# Substitutions in a nanobody against a winged helix-turn-helix regulator

The target was a winged helix-turn-helix transcriptional regulator from Eubacteriales.

Target sequence: MRKRQTLMRAIGRARRAWDNHVKHVTLIEGIPDSYRTVLMFLLRHPGSTQRNIAEFAGITTSAVNQVVKNMQEESYVVKETDPVDKRNCKLHLTEKGTVIATEVFNKLDASDDAITTHFGAEKEAELIALLDELTEYIQEELL

Starting nanobody, numbered sequentially along the chain: QVQLQESGGGLVQPGGSLRLSCAASGTDDGLPFAGWYRQAPGKERELVASILYQGFTSYAESVEGRFTISRDNVKNTLYLQMNSLKPEDTAMYYCRDMFSGSWGQGTQVTVSS

The predicted pose of the binder on its target:
């Protein structure tokens, strides 16, 4: 029996294709995919806490803690202890972490640019606007 | 919305120097991650140099040692000092705010005798 083609199924296929691409980029750079979110977040937001990363990634702080511990052991990140509140360790990329984060960023950015070039800026903007409208409807009317 | 305007391009002889400027407006934090790209006729646009907050810089192999990226956070201006210019450096040069993805309009650099 054929499945109904819905908006959400189409979005899911596109998202999975993108996620597989991102995993491939991370693999080529020689880092676990789990490091990617931490690298990209800290590149944009140096001095963030593990809670900040967990909230962004939609995962538990315990899961982030394990990834950060591994990244610290491999010299990708360092912790800065807050002298006022030691529970609020701030995370920074090391030089090694910055090099790899920048390389991953540049590859993903080139992929985004290729998508924009393929669709053209006007068509891409229309797609984004429709996805924003769908998101708002789901959040405000269906929830 | 970040807005970027390049200037300083022109015609120069091989071995000469140029300094490109990129003025940024519409940003609260300046340009924390910014770069210079170039596109020669018939070629893809390539990253030439980038600068991140704290002064971390990166260069394409083809320009390392000849080009220097810098930033003035008070003026919100990105610079590219280009020394020892070669004919293969001929291209349209663009500045970019890497985090927002915003592009400048470009400034032409032509290196020829």
């Amino acid at each position: 029996m054929r499945k109904r083609q819905t908006l959400m199924r189409a979005i899911g296929r596109a998202r999975r294709a993108w996620d597989n691409h991102v995993k491939h980029v991370t693999l080529i750079e020689g880092i676990p995919d789990s490091y990617r979110t931490v690298l990209m977040f800290l590149l944009r937001h140096p001095g963030s806490t593990q809670r900040n990363i967990a909230e962004f990634a939609g995962i538990t702080t315990s899961a982030v803690n394990q990834v950060v511990k591994n990244m610290q052991e491999e010299s990708y990140v360092v912790k800065e202890t807050d002298p006022v509140d030691k529970r609020n360790c701030k995370l920074h990329l090391t030089e090694k972490g910055t090099v790899i984060a920048t390389e991953v960023f540049n590859k993903l950015d080139a992929s985004d640019d290729a998508i924009t070039t393929h669709f053209g800026a006007e068509k891409e903007a229309e797609l984004i606007a429709l996805l924003d409208e769908l998101t708002e409807y789901i959040q405000e009317e269906l929830l | 919305q970040v807005q970027l305007q390049e200037s300083g391009g022109g015609l120069v002889q091989p071995g000469g120097s140029l300094r490109l400027s990129c003025a940024a407006s519409g940003t609260d934090d300046g340009l924390p991650f910014a770069g210079w790209y170039r596109q020669a006729p018939g070629k893809e646009r390539e990253l030439v140099a980038s600068i991140l907050y704290q002064g971390f810089t990166s260069y394409a192999e083809s320009v390392e040692g000849r080009f220097t990226i810098s930033r003035d956070n008070v003026k919100n201006t990105l610079y590219l000092q280009m020394n020892s210019l070669k004919p293969e450096d001929t291209a349209m040069y663009y500045c970019r705010d890497m985090f927002s993805g915003s592009w400048g309009q470009g400034t032409q650099v032509t290196v020829s005798s």

All structures and binding changes here were computed by a predictive model, and none was measured.

## L52W

The L52W variant, set against the starting design, was predicted to be a far weaker binder. In CDR2 of the nanobody, L52 had rested against target L43, leucine against leucine. With tryptophan there, the model found no reliable binding arrangement. The much larger indole ring probably could not fit the space that leucine had filled, and the starting design remained the running best.

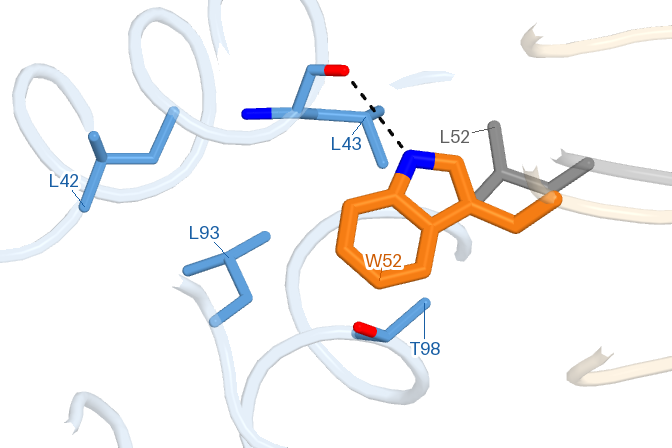
L52W is shown near target L42, L43, L93 and T98, with the old side chain in gray, the new one in orange and the target's residues in blue. Each close-up shows one of several predicted models, with close polar atoms joined by dashes; the text counts only contacts that most of the models share.

## F33Y

F33Y merits a look because it improved predicted binding. Binder F33, in CDR1, had lain against target F105. Tyrosine preserved that aromatic contact, also touched target T102, and formed a hydrogen bond with target N106. The gain plausibly came from placing a hydroxyl within reach of a polar partner without giving up the ring. This variant became the running best.

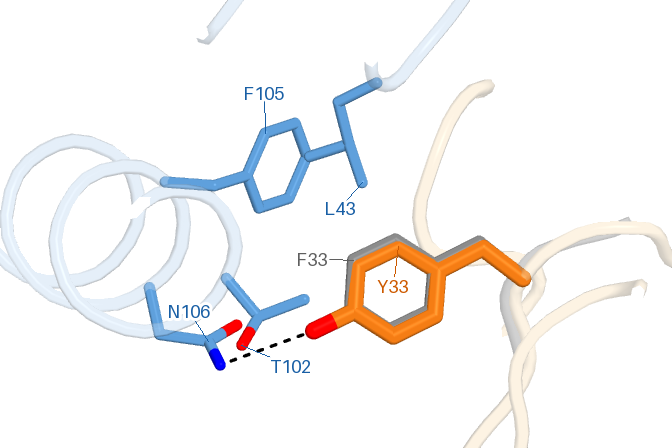
F33Y is shown with target L43, T102, F105 and N106.

## F99L

According to the prediction, F99L made the binder much worse at holding the target. Binder F99, in CDR3, had nestled against target L43, R44 and F105, with a backbone hydrogen bond to R44. The leucine variant could not be placed on the target with confidence. Leucine is hydrophobic too, so the loss suggested that the size and flat face of the ring mattered. F99 was retained.

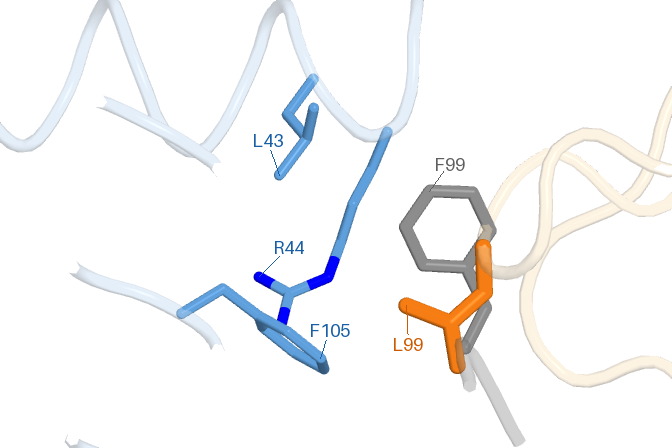
F99L is shown with target L43, R44 and F105.

## F56L

Consider F56L, which sharply worsened modelled binding. Binder F56, in CDR2, had covered T98 and V99 on a target helix, and with leucine no dependable complex emerged. A broad ring can lie across the methyl groups of neighboring threonine and valine residues, and the smaller leucine may have covered too little of that surface. The running best kept F56.

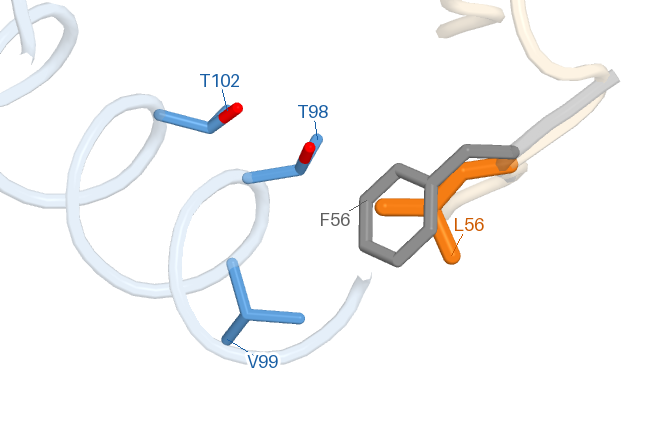
F56L is shown with target T98, V99 and T102.

## R96Y

The predicted effect of R96Y on binding was strongly detrimental. Binder R96, at the base of CDR3, had formed a salt bridge with target D109. Tyrosine can donate a hydrogen bond but offers no positive charge to an aspartate, which probably explained why the model no longer settled on a pose. The substitution was not carried forward.

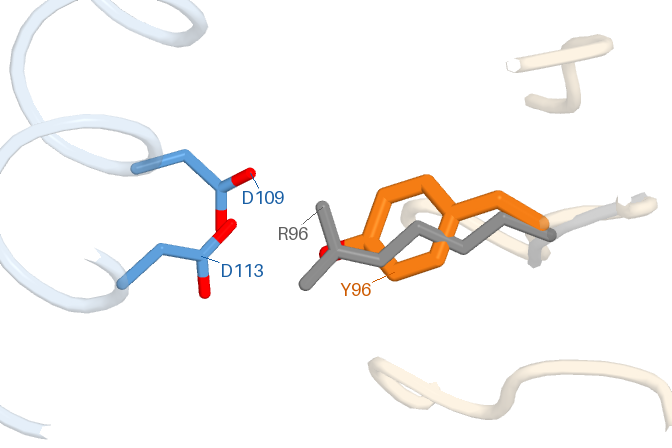
R96Y, laid onto the earlier design's pose, is shown with target D109 and D113.

## Y53W

The Y53W variant, set against the running best, was a weaker binder in the model. Binder Y53, in CDR2, had leaned on P46 in a target loop and made a hydrogen bond to the backbone of target L43. Tryptophan maintained the proline contact but lost the hydrogen bond. Its ring NH sits in a different place from a tyrosine hydroxyl and apparently could not stand in for it. Y53 stayed.

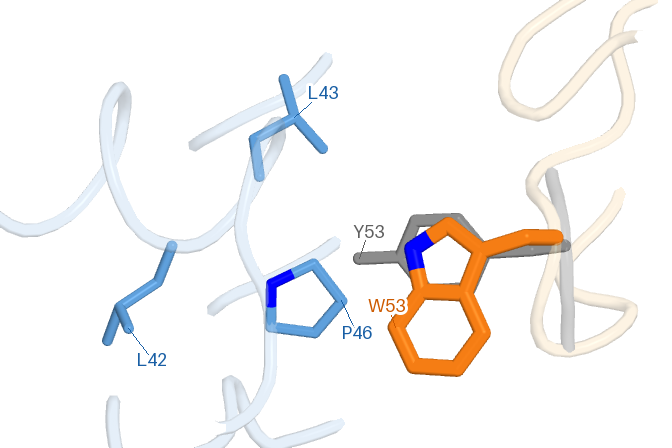
Y53W is shown with target L42, L43 and P46.

## R96H

R96H merits a look because it severely impaired predicted binding. The salt bridge from binder R96 to target D109 gave way to a variant with no trustworthy pose. Although histidine is often grouped with the basic residues, it is mostly uncharged at neutral pH and is shorter than arginine. It probably supplied neither the charge nor the reach, and the running best was unchanged.

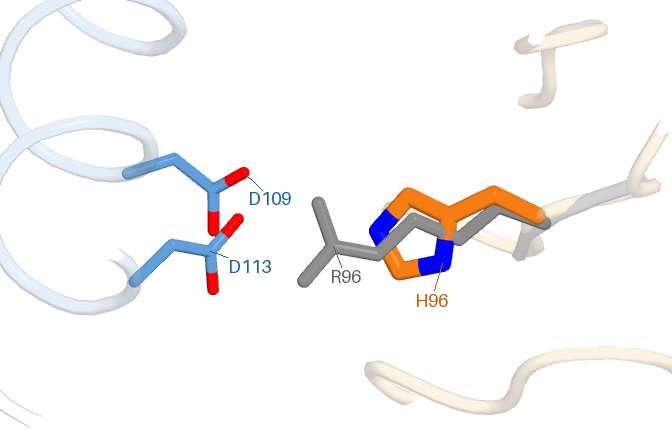
R96H, laid onto the earlier design's pose, is shown with target D109 and D113.

## R96M

According to the prediction, R96M left the binder far less able to hold the target, again without a credible complex. Methionine resembles the long, flexible stem of arginine but has no charged tip to pair with target D109. The result suggested that length and flexibility alone were insufficient at binder position 96. Methionine was not adopted.

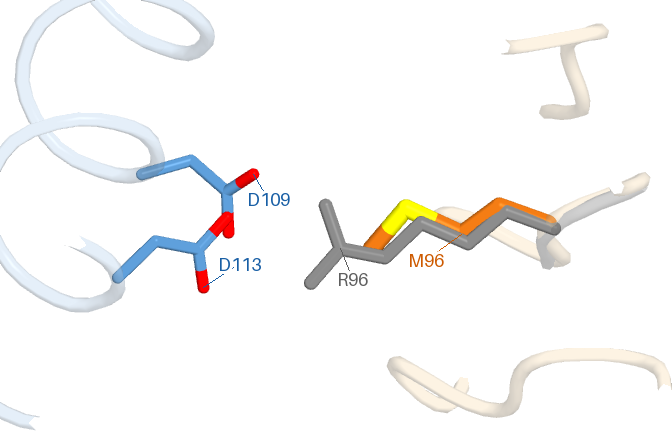
R96M, superimposed on the earlier design's pose, is shown with target D109 and D113.

## F99Y

Consider F99Y, which greatly reduced expected binding. Tyrosine preserved the ring that binder F99 had set against target L43, R44 and F105, yet the model could not dock the variant reliably. The added hydroxyl may have been crowded, or buried without a partner. The same chemical change had helped at binder position 33, so its value evidently depended on the surroundings. F99 was kept.

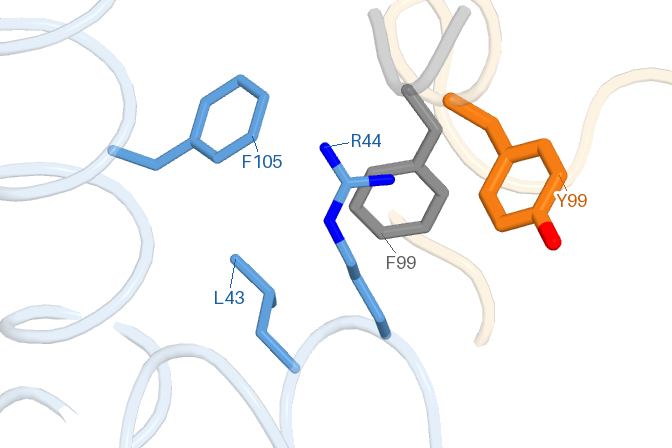
F99Y, laid onto the earlier design's pose, is shown with target L43, R44 and F105.

## M98I

The effect of M98I on computed binding was unfavorable. Binder M98, in CDR3, had pressed against target F105, and isoleucine did the same, so the contacts did not explain the decline. One possibility was that the unbranched methionine conformed to the aromatic ring better than a shorter side chain branched near the backbone. Methionine remained in the running best.

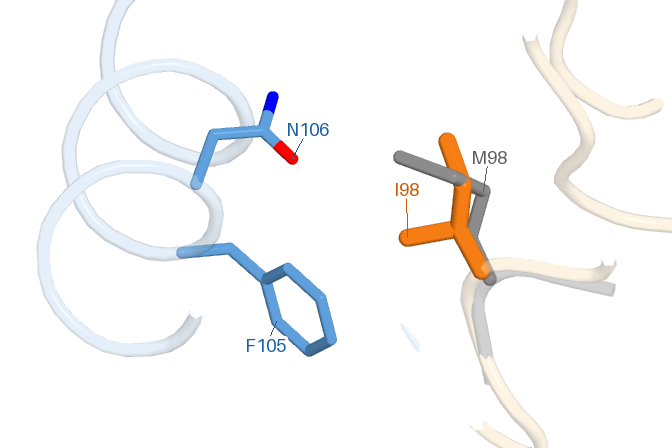
M98I is shown with target F105 and N106.

## Q54N

The Q54N variant, set against the running best, was predicted to be a stronger binder. Binder Q54, in CDR2, had made no consistent contact with the target, and asparagine, shorter by a methylene group, only grazed target T98. So light a touch did not readily account for the improvement. Asparagine is often comfortable in tight turns and may have suited the loop's shape. The variant, now carrying F33Y + Q54N, became the running best.

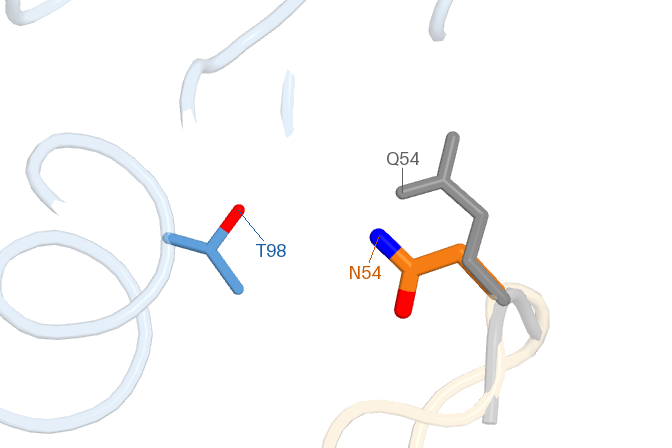
Q54N is shown with target T98.

## R96K

R96K merits a look because it strengthened modelled binding. Where binder R96 had paired with target D109, lysine formed salt bridges with both D109 and D113, which lie about a helical turn apart. Its compact ammonium group on a flexible chain seemed well suited to serving both carboxylates. Together with the tyrosine, histidine and methionine results, this pointed to positive charge as the central requirement here. The running best became F33Y + Q54N + R96K.

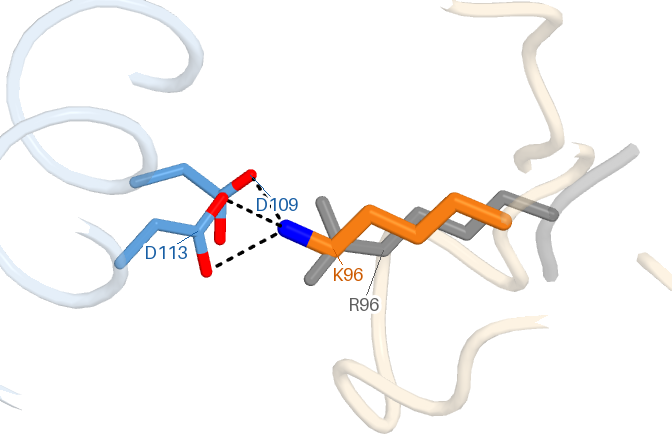
R96K is shown with target D109 and D113.

## M98F

According to the prediction, M98F made the binder much poorer at holding the target. Binder M98 had been in contact with target F105, but putting a ring in its place left no convincing bound structure. Phenylalanine may have been too bulky and rigid for the space. As isoleucine had also lost ground, the position appeared to prefer a slender, adaptable side chain, and M98 was retained.

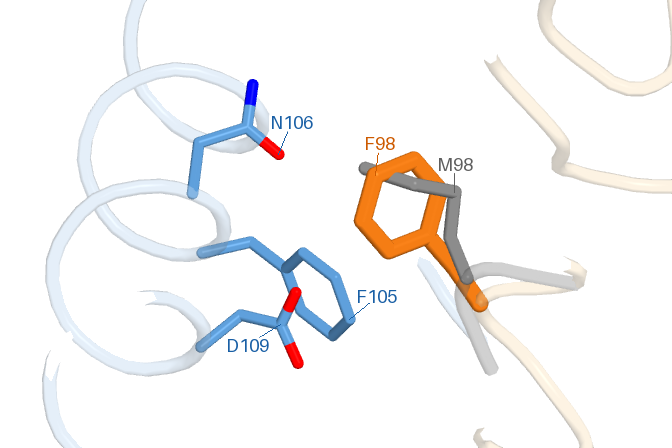
M98F, laid onto the earlier design's pose, is shown with target F105, N106 and D109.

## S58K

Consider S58K, which left predicted binding about where it was. Binder S58, in CDR2, had no lasting contact with the target, whereas lysine reached target E103 and formed a salt bridge. An ion pair exposed to water may barely repay the cost of desolvating its charges and restraining a long side chain. The new contact brought no clear benefit, so the running best kept serine.

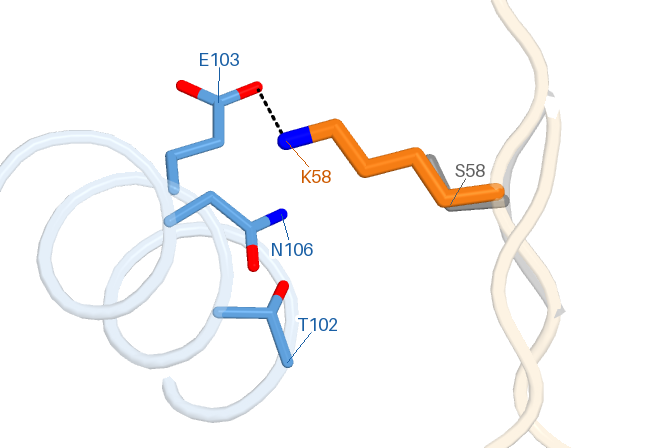
S58K is shown with target T102, E103 and N106.

## Y33I

The modelled effect of Y33I on binding was severely detrimental. Binder Y33 had lain against target T102 and F105 while hydrogen bonding to N106, and with isoleucine the placement of the nanobody became uncertain. The substitution removed both ring and hydroxyl. Since phenylalanine had supported a complex without the hydroxyl, losing the ring was probably the greater harm. Y33 stayed.

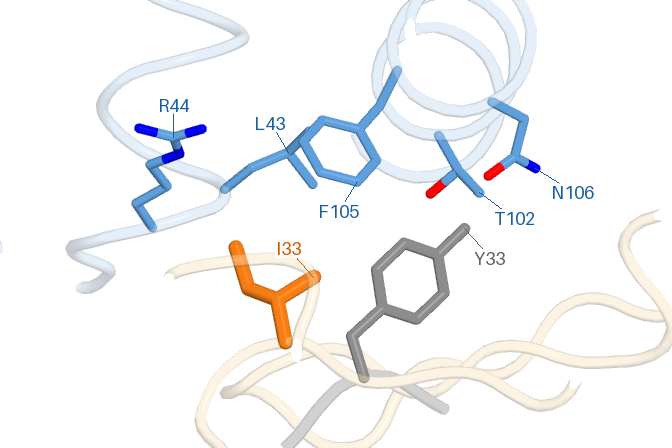
Y33I is shown with target L43, R44, T102, F105 and N106.

## Y53F

The Y53F variant, set against the running best, was computed to be a weaker binder. Phenylalanine still rested on target P46, but the hydrogen bond to the target L43 backbone disappeared. Elsewhere, binder Y37 gained a hydrogen bond to target D109, which evidently did not compensate. This substitution removed only the hydroxyl and so supported the inference from Y53W that the bond to L43 mattered. Tyrosine was kept.

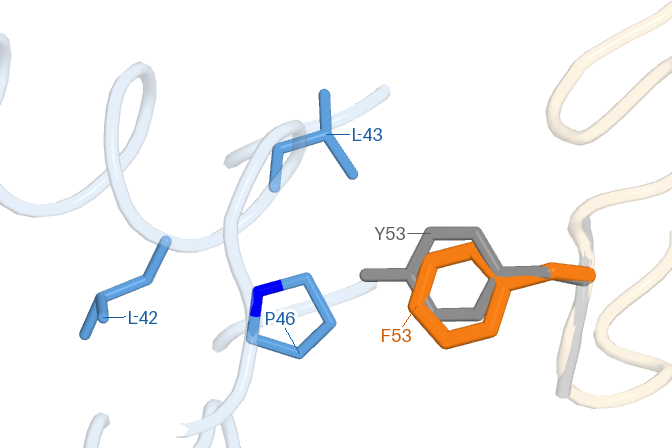
Y53F is shown with target L42, L43 and P46.

## F99S

F99S merits a look because it greatly weakened predicted binding. In the running best, binder F99 still sat against target L43, R44 and F105, although its backbone hydrogen bond was no longer seen. The serine variant had no well-defined pose. A small polar side chain presumably left that largely nonpolar surface uncovered, and the substitution was dropped.

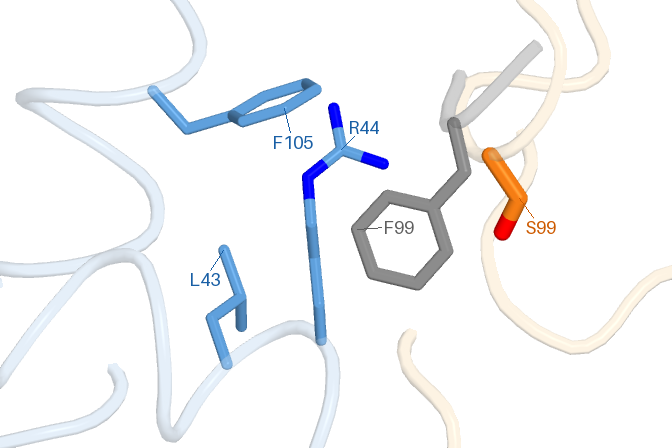
F99S, superimposed on the earlier design's pose, is shown with target L43, R44 and F105.

## F99L

According to the prediction, F99L again made the binder far worse at holding the target, this time with Q54N + R96K also present. Replacing the ring that met target L43, R44 and F105 once more left the model without a reliable complex. The gains elsewhere had apparently not relaxed the need for phenylalanine at binder position 99, and the running best stood.

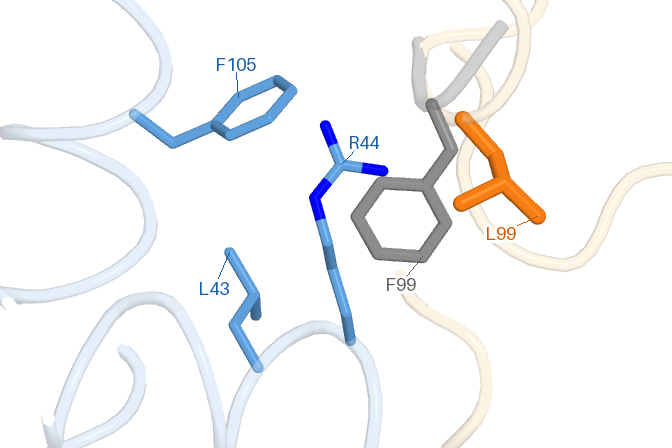
F99L, laid onto the earlier design's pose, is shown with target L43, R44 and F105.

## The resulting design

The overall best design carried F33Y + Q54N + R96K. It was predicted to bind far better than the starting nanobody, and its interface was modelled with confidence.

Final sequence: QVQLQESGGGLVQPGGSLRLSCAASGTDDGLPYAGWYRQAPGKERELVASILYNGFTSYAESVEGRFTISRDNVKNTLYLQMNSLKPEDTAMYYCKDMFSGSWGQGTQVTVSS

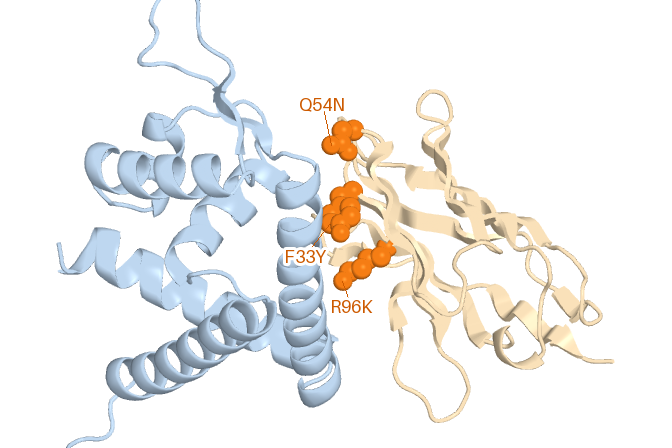
The whole final complex is shown with the target in pale blue, the binder in pale orange and the side chains that differ from the start as orange spheres.

## What the target wants from a binder

The predictions favored closely fitted nonpolar side chains on the target's helices. Binder position 99 called for phenylalanine against target L43, R44 and F105, and accepted none of leucine, tyrosine or serine. Binder F56 covered target T98 and V99, along with T102 in the final design, and did far better than leucine. Binder L52 suited target L43, and the flexible binder M98 suited target F105.

The model also favored polar groups with specific partners. Tyrosine did best at binder position 33, with its ring on target T102 and F105 and a hydrogen bond to N106. It also did best at binder position 53, where it met target P46 and the L43 backbone. Binder position 96 needed a positive charge, preferably lysine, facing target D109 and D113. Asparagine was preferred to glutamine at binder position 54, for reasons the contacts left unclear.

The predictions argued against adding bulk at binder positions 52 and 98, branching at 98, removing the rings at 33, 56 and 99, giving up the hydroxyl at 53, or neutralizing 96. They also gave no reason to value a new contact for its own sake, since the salt bridge from binder position 58 to target E103 left expected binding essentially unchanged.